Shaping a minibinder against LolB

The starting design is a helical minibinder of 74 residues that lies across several strands and an adjoining loop of its target, the outer-membrane lipoprotein LolB from Burkholderiales. All structures and binding effects here are computed, not measured.

Target sequence: MTNRAVGRRRFLSIAVLPPAIWLAGCATPPAPAPGAADLWSGRLNLQLDGDPPQNYSAGFELAGNAARGEIKLFSPFGQTVASATWSSQGATLKRGEETRQYPDMATLTTELTGTALPIAPLFDWLRGQPTSLDGWEVDLTQHPQGRLSARRLHPLPGARLRVLFQ

Starting design: NRFRRWFIREFGEERYEEFERRYREEAALLGDPSRITPEMVRRLASFVVWEDDEDFVEPDFDDAEAQSFLDLVQ

This is the structural model for those sequences.
């Protein structure tokens, strides 16, 4: 009877693998560089539930990122109807010859449409990333075809944003 | 008019009436109807059809069909 055959294996099943061996294999993708810029174009539609309901449509060009960027809005015939820029210094709305300053895009979009719009999450959604936003539900199932939608379920009145992009 | 009948068959009469109304609004803002191109007509149709249709298919018509509409309304 040899102790080595019986005792040598019953405690080795613990397999207390040093966790450090496999940590090197779990590299996360690098964060986008600061100032990395997207460039998107297409059409957007905003439907605001309410009494009366409101419906806004425009062509758009969107450049930059959530921290710094610009959006231009176009009529169906291609005339510029508005543009907005944002940075750490605030947001600027241009309509025709008028220029107005706001502390942020939430305030600017509220002035423009009557409700604050989710410009920062929109960049993620355009990239195909289903970033969560409280009260909103995003649908990216048609993102490979250049389509997305998002619906505000609360607070009421609700809203729906649809985007065709390229 | 061939374009009008096609549009009504595909998207309905209410949608066509909205399309024609929006055409008049945009043409007035532009100021010179001779500057309106078939591509501008296609873009307008796409906006109008898309506004209320979750599963819309992009309306597809050629320059001759767009010109047929322009001949009707100008």
């Amino acid at each position: 009877m040899t102790n080595r055959a019986v005792g040598r294996r019953r405690f080795l099943s613990i397999a207390v693998l040093p966790p450090a061996i496999w940590l090197a294999g779990c590299a996360t993708p690098p964060a986008p560089a600061p100032g990395a810029a997207d460039l998107w174009s297409g059409r957007l539609n905003l439907q605001l539930d309410g009494d009366p309901p409101q419906n806004y449509s425009a062509g758009f060009e969107l450049a930059g990122n959530a921290a710094r960027g610009e959006i231009k809005l176009f009529s169906p015939f291609g005339q510029t109807v508005a543009s907005a820029t944002w940075s750490s210094q605030g947001a600027t709305l241009k309509r025709g010859e008028e220029t107005r300053q706001y502390p942020d895009m939430a305030t600017l979009t509220t002035e423009l449409t009557g409700t604050a719009l989710p410009i920062a999450p929109l960049f993620d959604w355009l990239r195909g990333q289903p970033t969560s936003l409280d009260g909103w539900e995003v649908d990216l199932t048609q993102h490979p075809q250049g389509r997305l939608s998002a619906r505000r379920l609360h607070p009421l009145p609700g809203a729906r944003l649809r985007v065709l992009f390229q | 008019n061939r374009f009008r009948r096609w549009f009504i068959r595909e998207f309905g009469e209410e949608r066509y009436e909205e399309f024609e109304r929006r055409y008049r609004e945009e043409a007035a803002l532009l100021g010179d109807p001779s500057r309106i191109t078939p591509e501008m007509v296609r873009r307008l149709a796409s906006f109008v059809v898309w506004e209320d249709d979750e599963d819309f298919v992009e309306p597809d018509f050629d320059d001759a069909e767009a010109q047929s509409f322009l001949d009707l309304v100008q």

Binder residues Y23, E26, I36, M40 and L44 gather around the target loop carrying P76 and F77. From helix 3, binder F47, W50 and E51 reach onto the strands, and the loop after that helix meets target R43, R147, R160 and L164. Each round makes replacements in the working design, the best one so far.

Does Y to E at position 23 damage predicted binding? It does, severely. In helix 2, binder Y23 rests against target F77, and with glutamate there the binder cannot be placed reliably. A charged group is probably a poor substitute for an aromatic partner to that ring. The starting design stays.

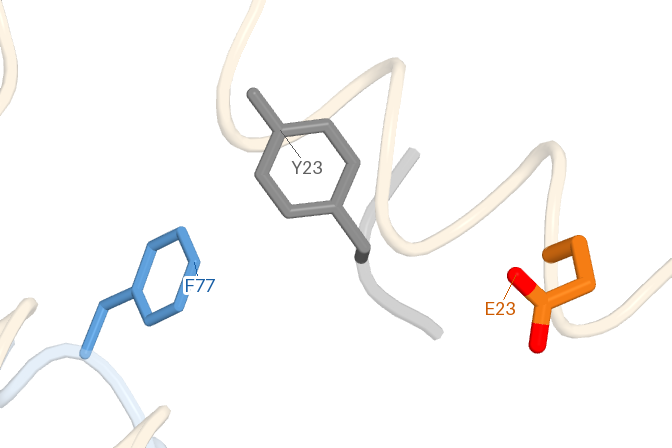
Y to E at position 23, overlaid near target F77, with the old side chain gray, the new one orange and target residues blue. Each close-up shows one of several predicted models, with close polar atoms joined by dashes; a bond that most other predictions lack is treated as absent in the text.

Is D to N at position 53 likely to harm binding? No, it is likely beneficial. In the binder loop, D53 only grazes target R162, whereas N53 forms a backbone hydrogen bond with it, as neighboring E54 now does too. Removing a charge from this acidic stretch may help it settle along the target strand. N53 joins the working design.

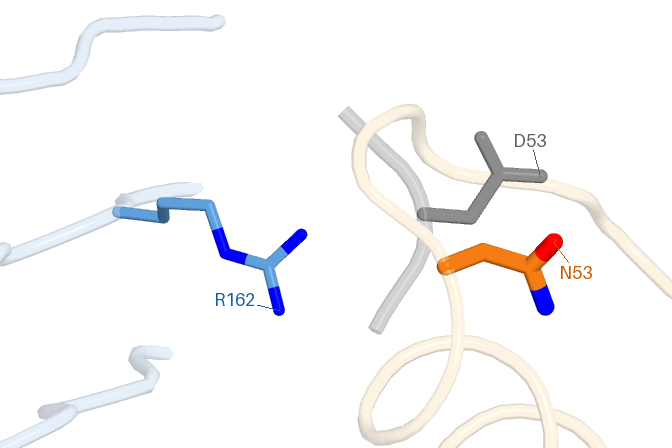
D to N at position 53, beside target R162.

What happens to target engagement with E to D at position 26, F to L at 47, W to F at 50 and E to Q at 51? It is predicted to be much weaker. Binder D26 loses the hydrogen bond to target S75, L47 and F50 no longer lean on target R43, and Q51 leaves target S57. Shorter reach may matter, but no single replacement can be blamed. None is kept.

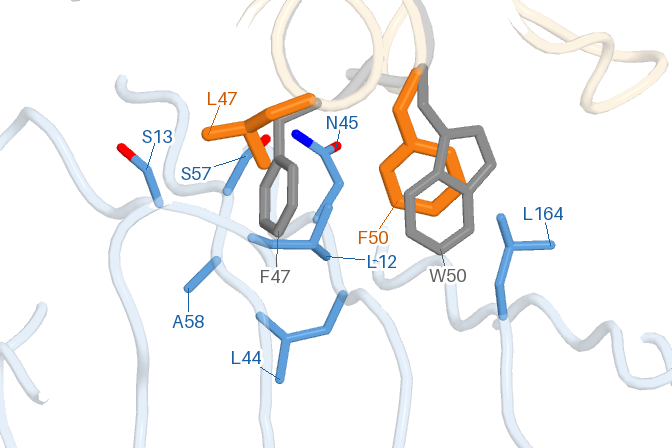
W to F at position 50 and F to L at 47, overlaid near target L44, N45, S57, A58 and L164.

Do A to H at position 27, R to Q at 43, L to T at 44 and F to Y at 56 damage predicted binding? They do, badly. Binder Y56 gains hydrogen bonds, but the pose shifts, Q43 loses the bond to the backbone of target P76, and T44 scarcely reaches target P76 and F77. Small, polar threonine may cover that hydrophobic patch poorly. The set is dropped.

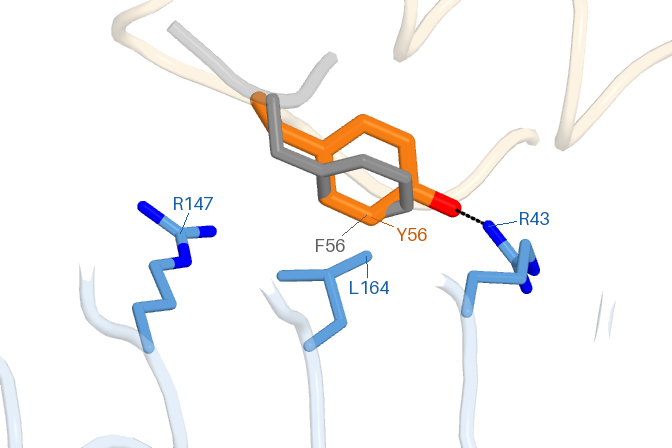
F to Y at position 56, with target R43, R147 and L164.

Are E to Q at position 26, F to Y at 47, W to Y at 50 and E to D at 54 likely to harm binding? Yes, a large loss is expected. Binder Y47 adds a hydrogen bond to the backbone of target G59, but Q26 lets go of target S75 and P76, Y50 covers less of the strands, and D54 loses the salt bridge to target R160. These losses plausibly outweigh the gain, and the working design stands.

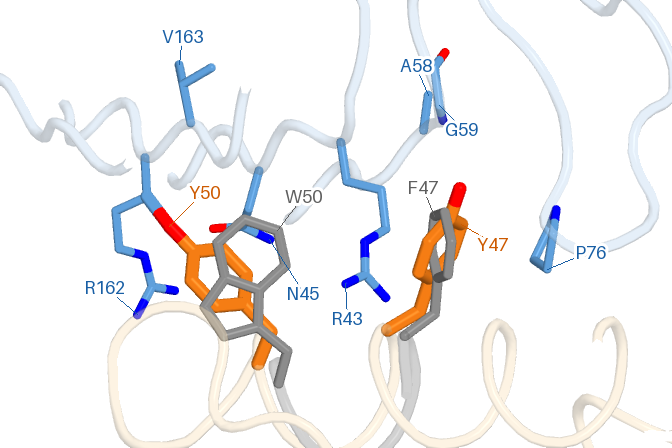
F to Y at position 47 and W to Y at 50, with target R43, N45, G59, P76 and R162.

How does engagement respond to Y to F at position 16, E to R at 18, S to A at 46 and F to D at 47? It is predicted to weaken. Binder positions 16 and 18 make no lasting target contact, and A46 gives up a hydrogen bond to target R43. Binder D47 forms a salt bridge with that arginine but abandons target A58 and P76, suggesting that a charge pair cannot replace the ring's broad packing. Nothing carries forward.

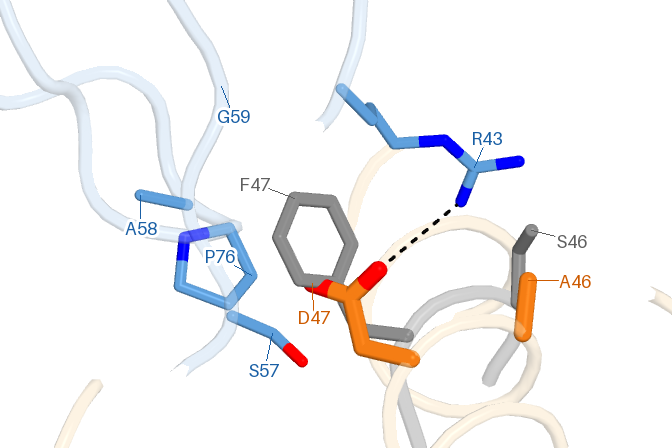
F to D at position 47 and S to A at 46, with target R43, S57, A58 and P76.

Does D to E at position 55 damage binding? It doesn't; predicted binding is about level. In the binder loop, D55 only brushes target R162, while the longer E55 reaches target R147 to form a salt bridge. The cost of drawing both charges from water may cancel the benefit. The working design retains D55.

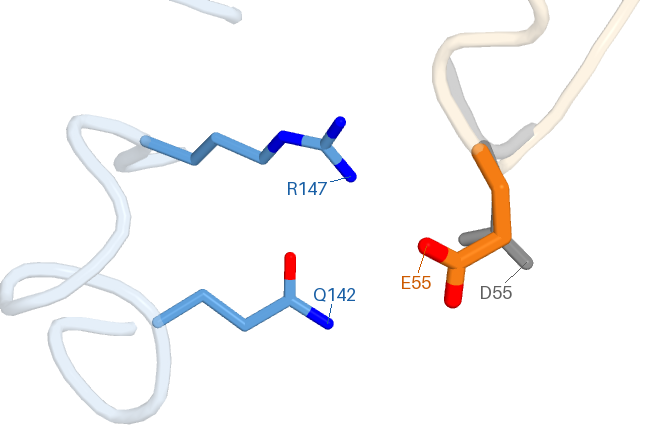
D to E at position 55, with target Q142 and R147.

Is S to A at position 46 likely to harm binding? No, it is likely neutral. Alanine lacks the hydroxyl through which this helix 3 position bonds to target R43, so that hydrogen bond appears dispensable. The working design is unchanged.

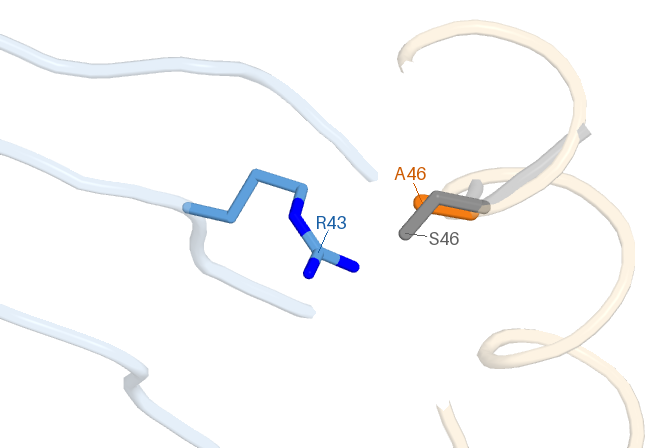
S to A at position 46, beside target R43.

What follows for engagement from R to K at position 43, F to Y at 47, F to L at 56 and E to S at 58? Little change is predicted. Binder Y47 preserves the ring's packing and bonds to the backbone of target G59, while K43 loses its hydrogen bond to target P76, and L56 and S58 have no lasting contact. The binder shifts and finds other hydrogen bonds, which may compensate. The set is not adopted.

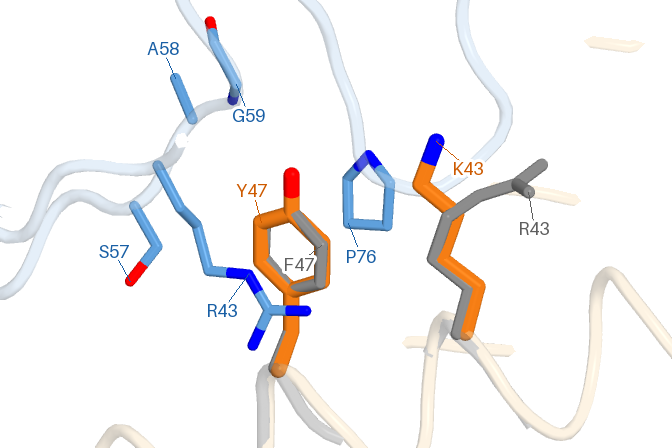
F to Y at position 47 and R to K at 43, overlaid near target R43, S57, G59 and P76.

Do L to F at position 30, E to L at 51, N to H at 53 and F to M at 56 damage predicted binding? They do, greatly. Binder F30 meets target F77, H53 keeps the backbone bond, and M56 lies against the strands. However, L51 loses the hydrogen bonds to target N55 and S57. Leucine may suit this polar spot poorly, although its effect is not isolated. All are discarded.

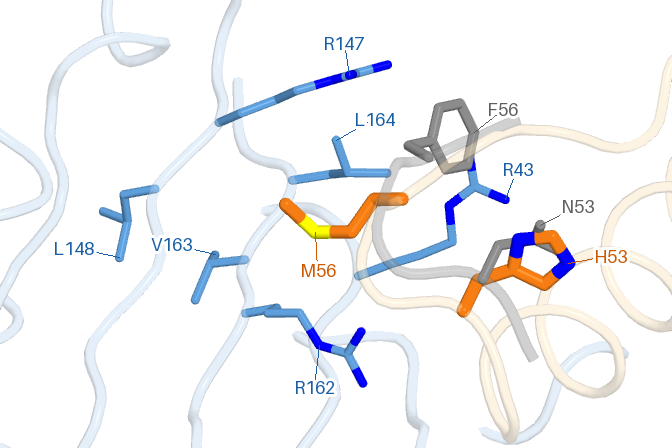
F to M at position 56 and N to H at 53, with target R147, R162, V163 and L164.

Is L to Y at position 44 likely to harm binding? Yes, it is predicted to be very harmful. On helix 3, binder Y44 still touches target P76 and F77, but elsewhere hydrogen bonds to target S75 and R162 disappear, as does the contact of binder F56 with target L164. The bulkier ring may disturb how the whole binder sits. Leucine stays.

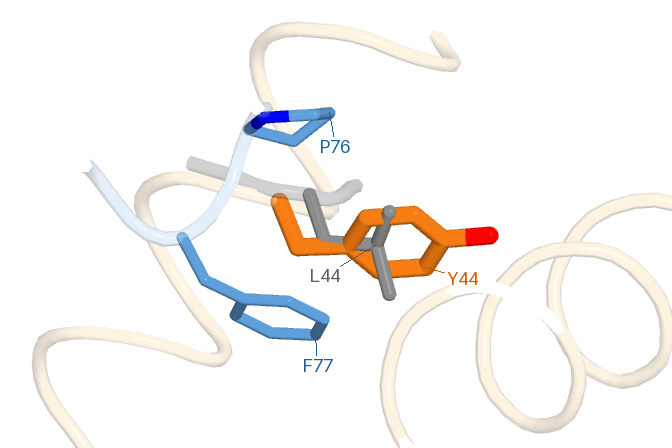
L to Y at position 44, with target P76 and F77.

What happens to engagement with W to E at position 6, R to S at 15, R to Q at 43 and S to A at 46? It is predicted to strengthen. In helix 1, binder E6 forms a salt bridge with target R8, outside the main site, where W6 has no steady partner. Binder position 15 remains off the interface, and Q43 and A46 give up hydrogen bonds. The pose shifts, bringing binder D55 and F56 against target R162. The new charge pair or the new seating may help, and all four replacements enter the working design.

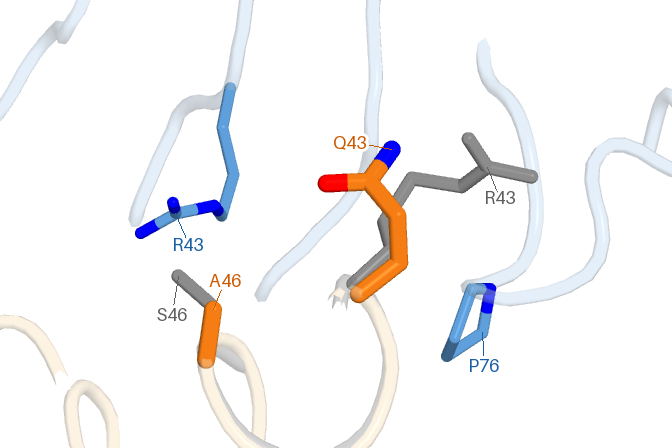
R to Q at position 43 and S to A at 46, overlaid near target R43 and P76.

Do A to E at position 46, F to D at 47, W to F at 50 and N to D at 53 damage predicted binding? They do, sharply. Binder E46 touches target R43, F50 withdraws from it, and D53 retains the backbone bond. Binder D47 again pairs with target R43, this time at the cost of all the ring's packing, a plausible source of the loss. The working design stands.

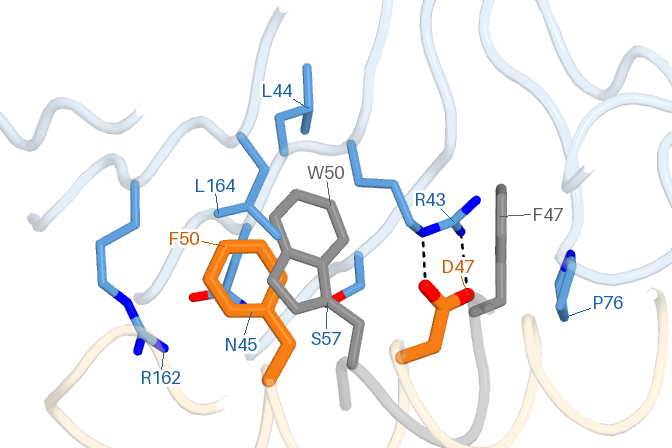
W to F at position 50 and F to D at 47, with target R43, N45, S57, P76 and R162.

Are E to R at position 18, W to L at 50, D to E at 55 and F to Y at 69 likely to harm binding? No, a benefit is expected. Binder positions 18 and 69 stay clear of the target. The smaller L50 still meets target R43, N45, R162 and L164, and both it and E55 keep their backbone bonds to target R162. Binder Q43 and E54 gain hydrogen bonds to target R43 and R162, respectively. Leucine may let its neighbors settle closer, but the credit belongs to the set, which is carried forward.

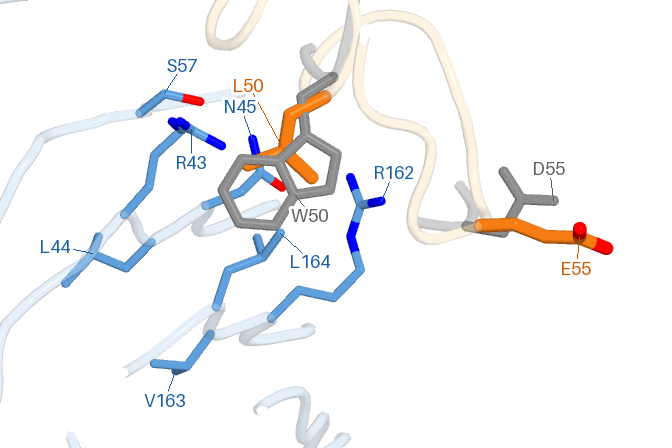
W to L at position 50 and D to E at 55, with target R43, N45, R162 and L164.

How does engagement respond to E to K at position 26, L to R at 44, E to D at 51 and E to L at 58? It is predicted to fall steeply, with no dependable bound arrangement. Binder E26 and L44 flank target P76 and F77 in the working design, E51 bonds to target N55 and S57, and E58 pairs with target R43 and R147. Adding positive charge while removing acids probably suits this arginine-rich surface badly. None is kept.

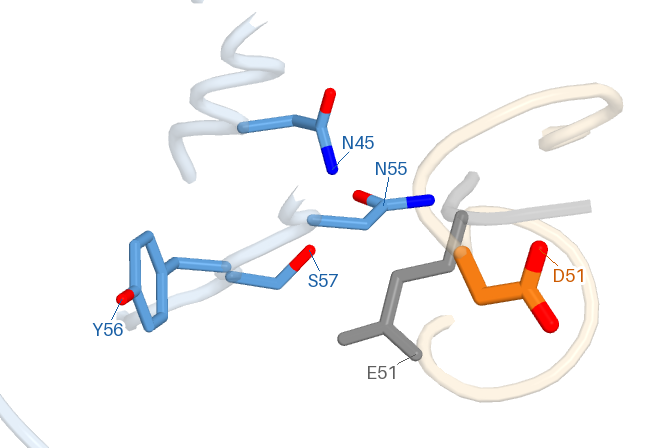
E to D at position 51, overlaid near target N45, N55, Y56 and S57.

Do F to L at position 47, E to S at 51, N to Q at 53 and F to D at 56 damage predicted binding? They do, by a wide margin. Binder S51 and Q53 preserve the hydrogen bonds, and D56 adds a salt bridge to target R162. Yet L47 loses target S75, S51 no longer nestles against target N55 and S57, and D56 loses target L148 and S149. Thinner packing may explain the result, and the set is dropped.

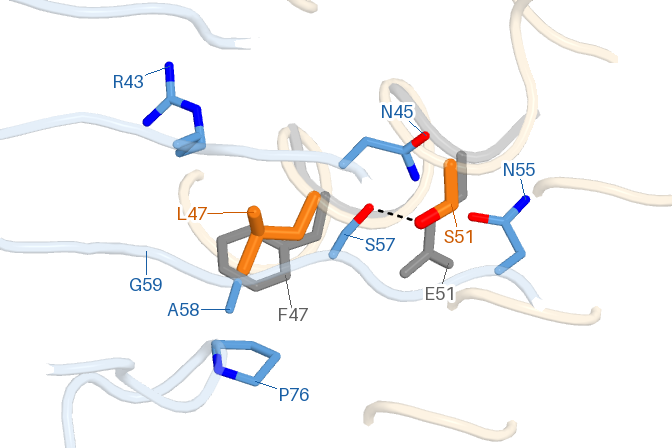
F to L at position 47 and E to S at 51, with target R43, N55, S57, A58 and P76.

Are M to Y at position 40, F to L at 47, E to P at 51 and F to L at 56 likely to harm binding? Yes, severe harm is predicted. Binder M40 normally touches target F77 while the other three rest on the strands, but the variant has no trustworthy placement, so there are no new contacts to explain the loss. Proline may distort the end of helix 3. The working design stays.

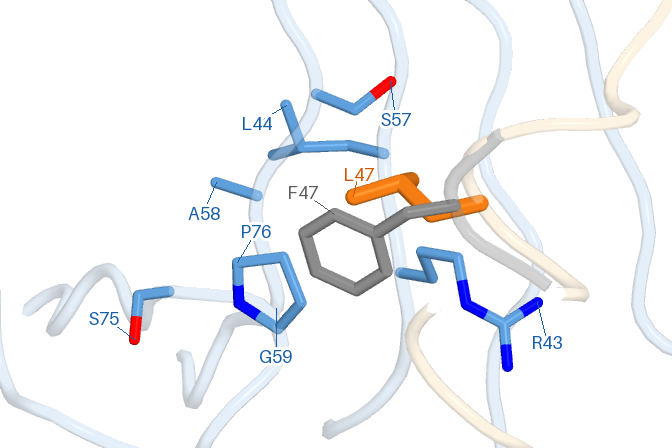
F to L at position 47, overlaid near target R43, S57, A58, S75 and P76.

The best design overall combines D to N at position 53 with the sets that introduce E6, S15, Q43 and A46, then R18, L50, E55 and Y69. It is predicted to bind far better than the start, and its interface is modelled with confidence.

Final design: NRFRREFIREFGEESYERFERRYREEAALLGDPSRITPEMVRQLAAFVVLEDNEEFVEPDFDDAEAQSYLDLVQ

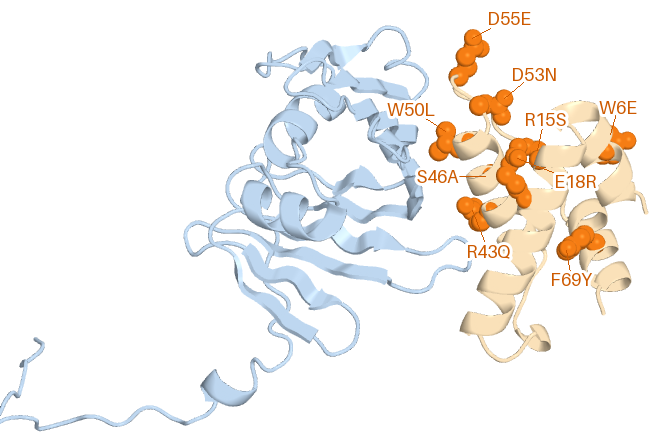
The final complex, with the target pale blue, the binder pale orange and side chains that differ from the start as orange spheres.

The predictions favor a closely fitted, largely hydrophobic cradle for target P76 and F77, built from binder Y23, E26, I36, M40 and L44. The clearest warnings come from single replacements: avoid glutamate at binder position 23 and bulky tyrosine at 44.

On the strands, they favor an aromatic ring at binder position 47, a hydrophobic side chain such as leucine at 50, and glutamate at 51 for both reach and hydrogen bonding. Every set that puts leucine or aspartate at 47, or replaces E26 or E51, fares worse, though these changes never come alone.

In the binder loop, they favor neutral N53 and backbone hydrogen bonds along target R162. Binder F56 adds packing and E58 pairs with target arginines, although one set replaces both with little effect. An extra salt bridge or hydrogen bond does not by itself promise better predicted binding, especially when it comes at the expense of packing.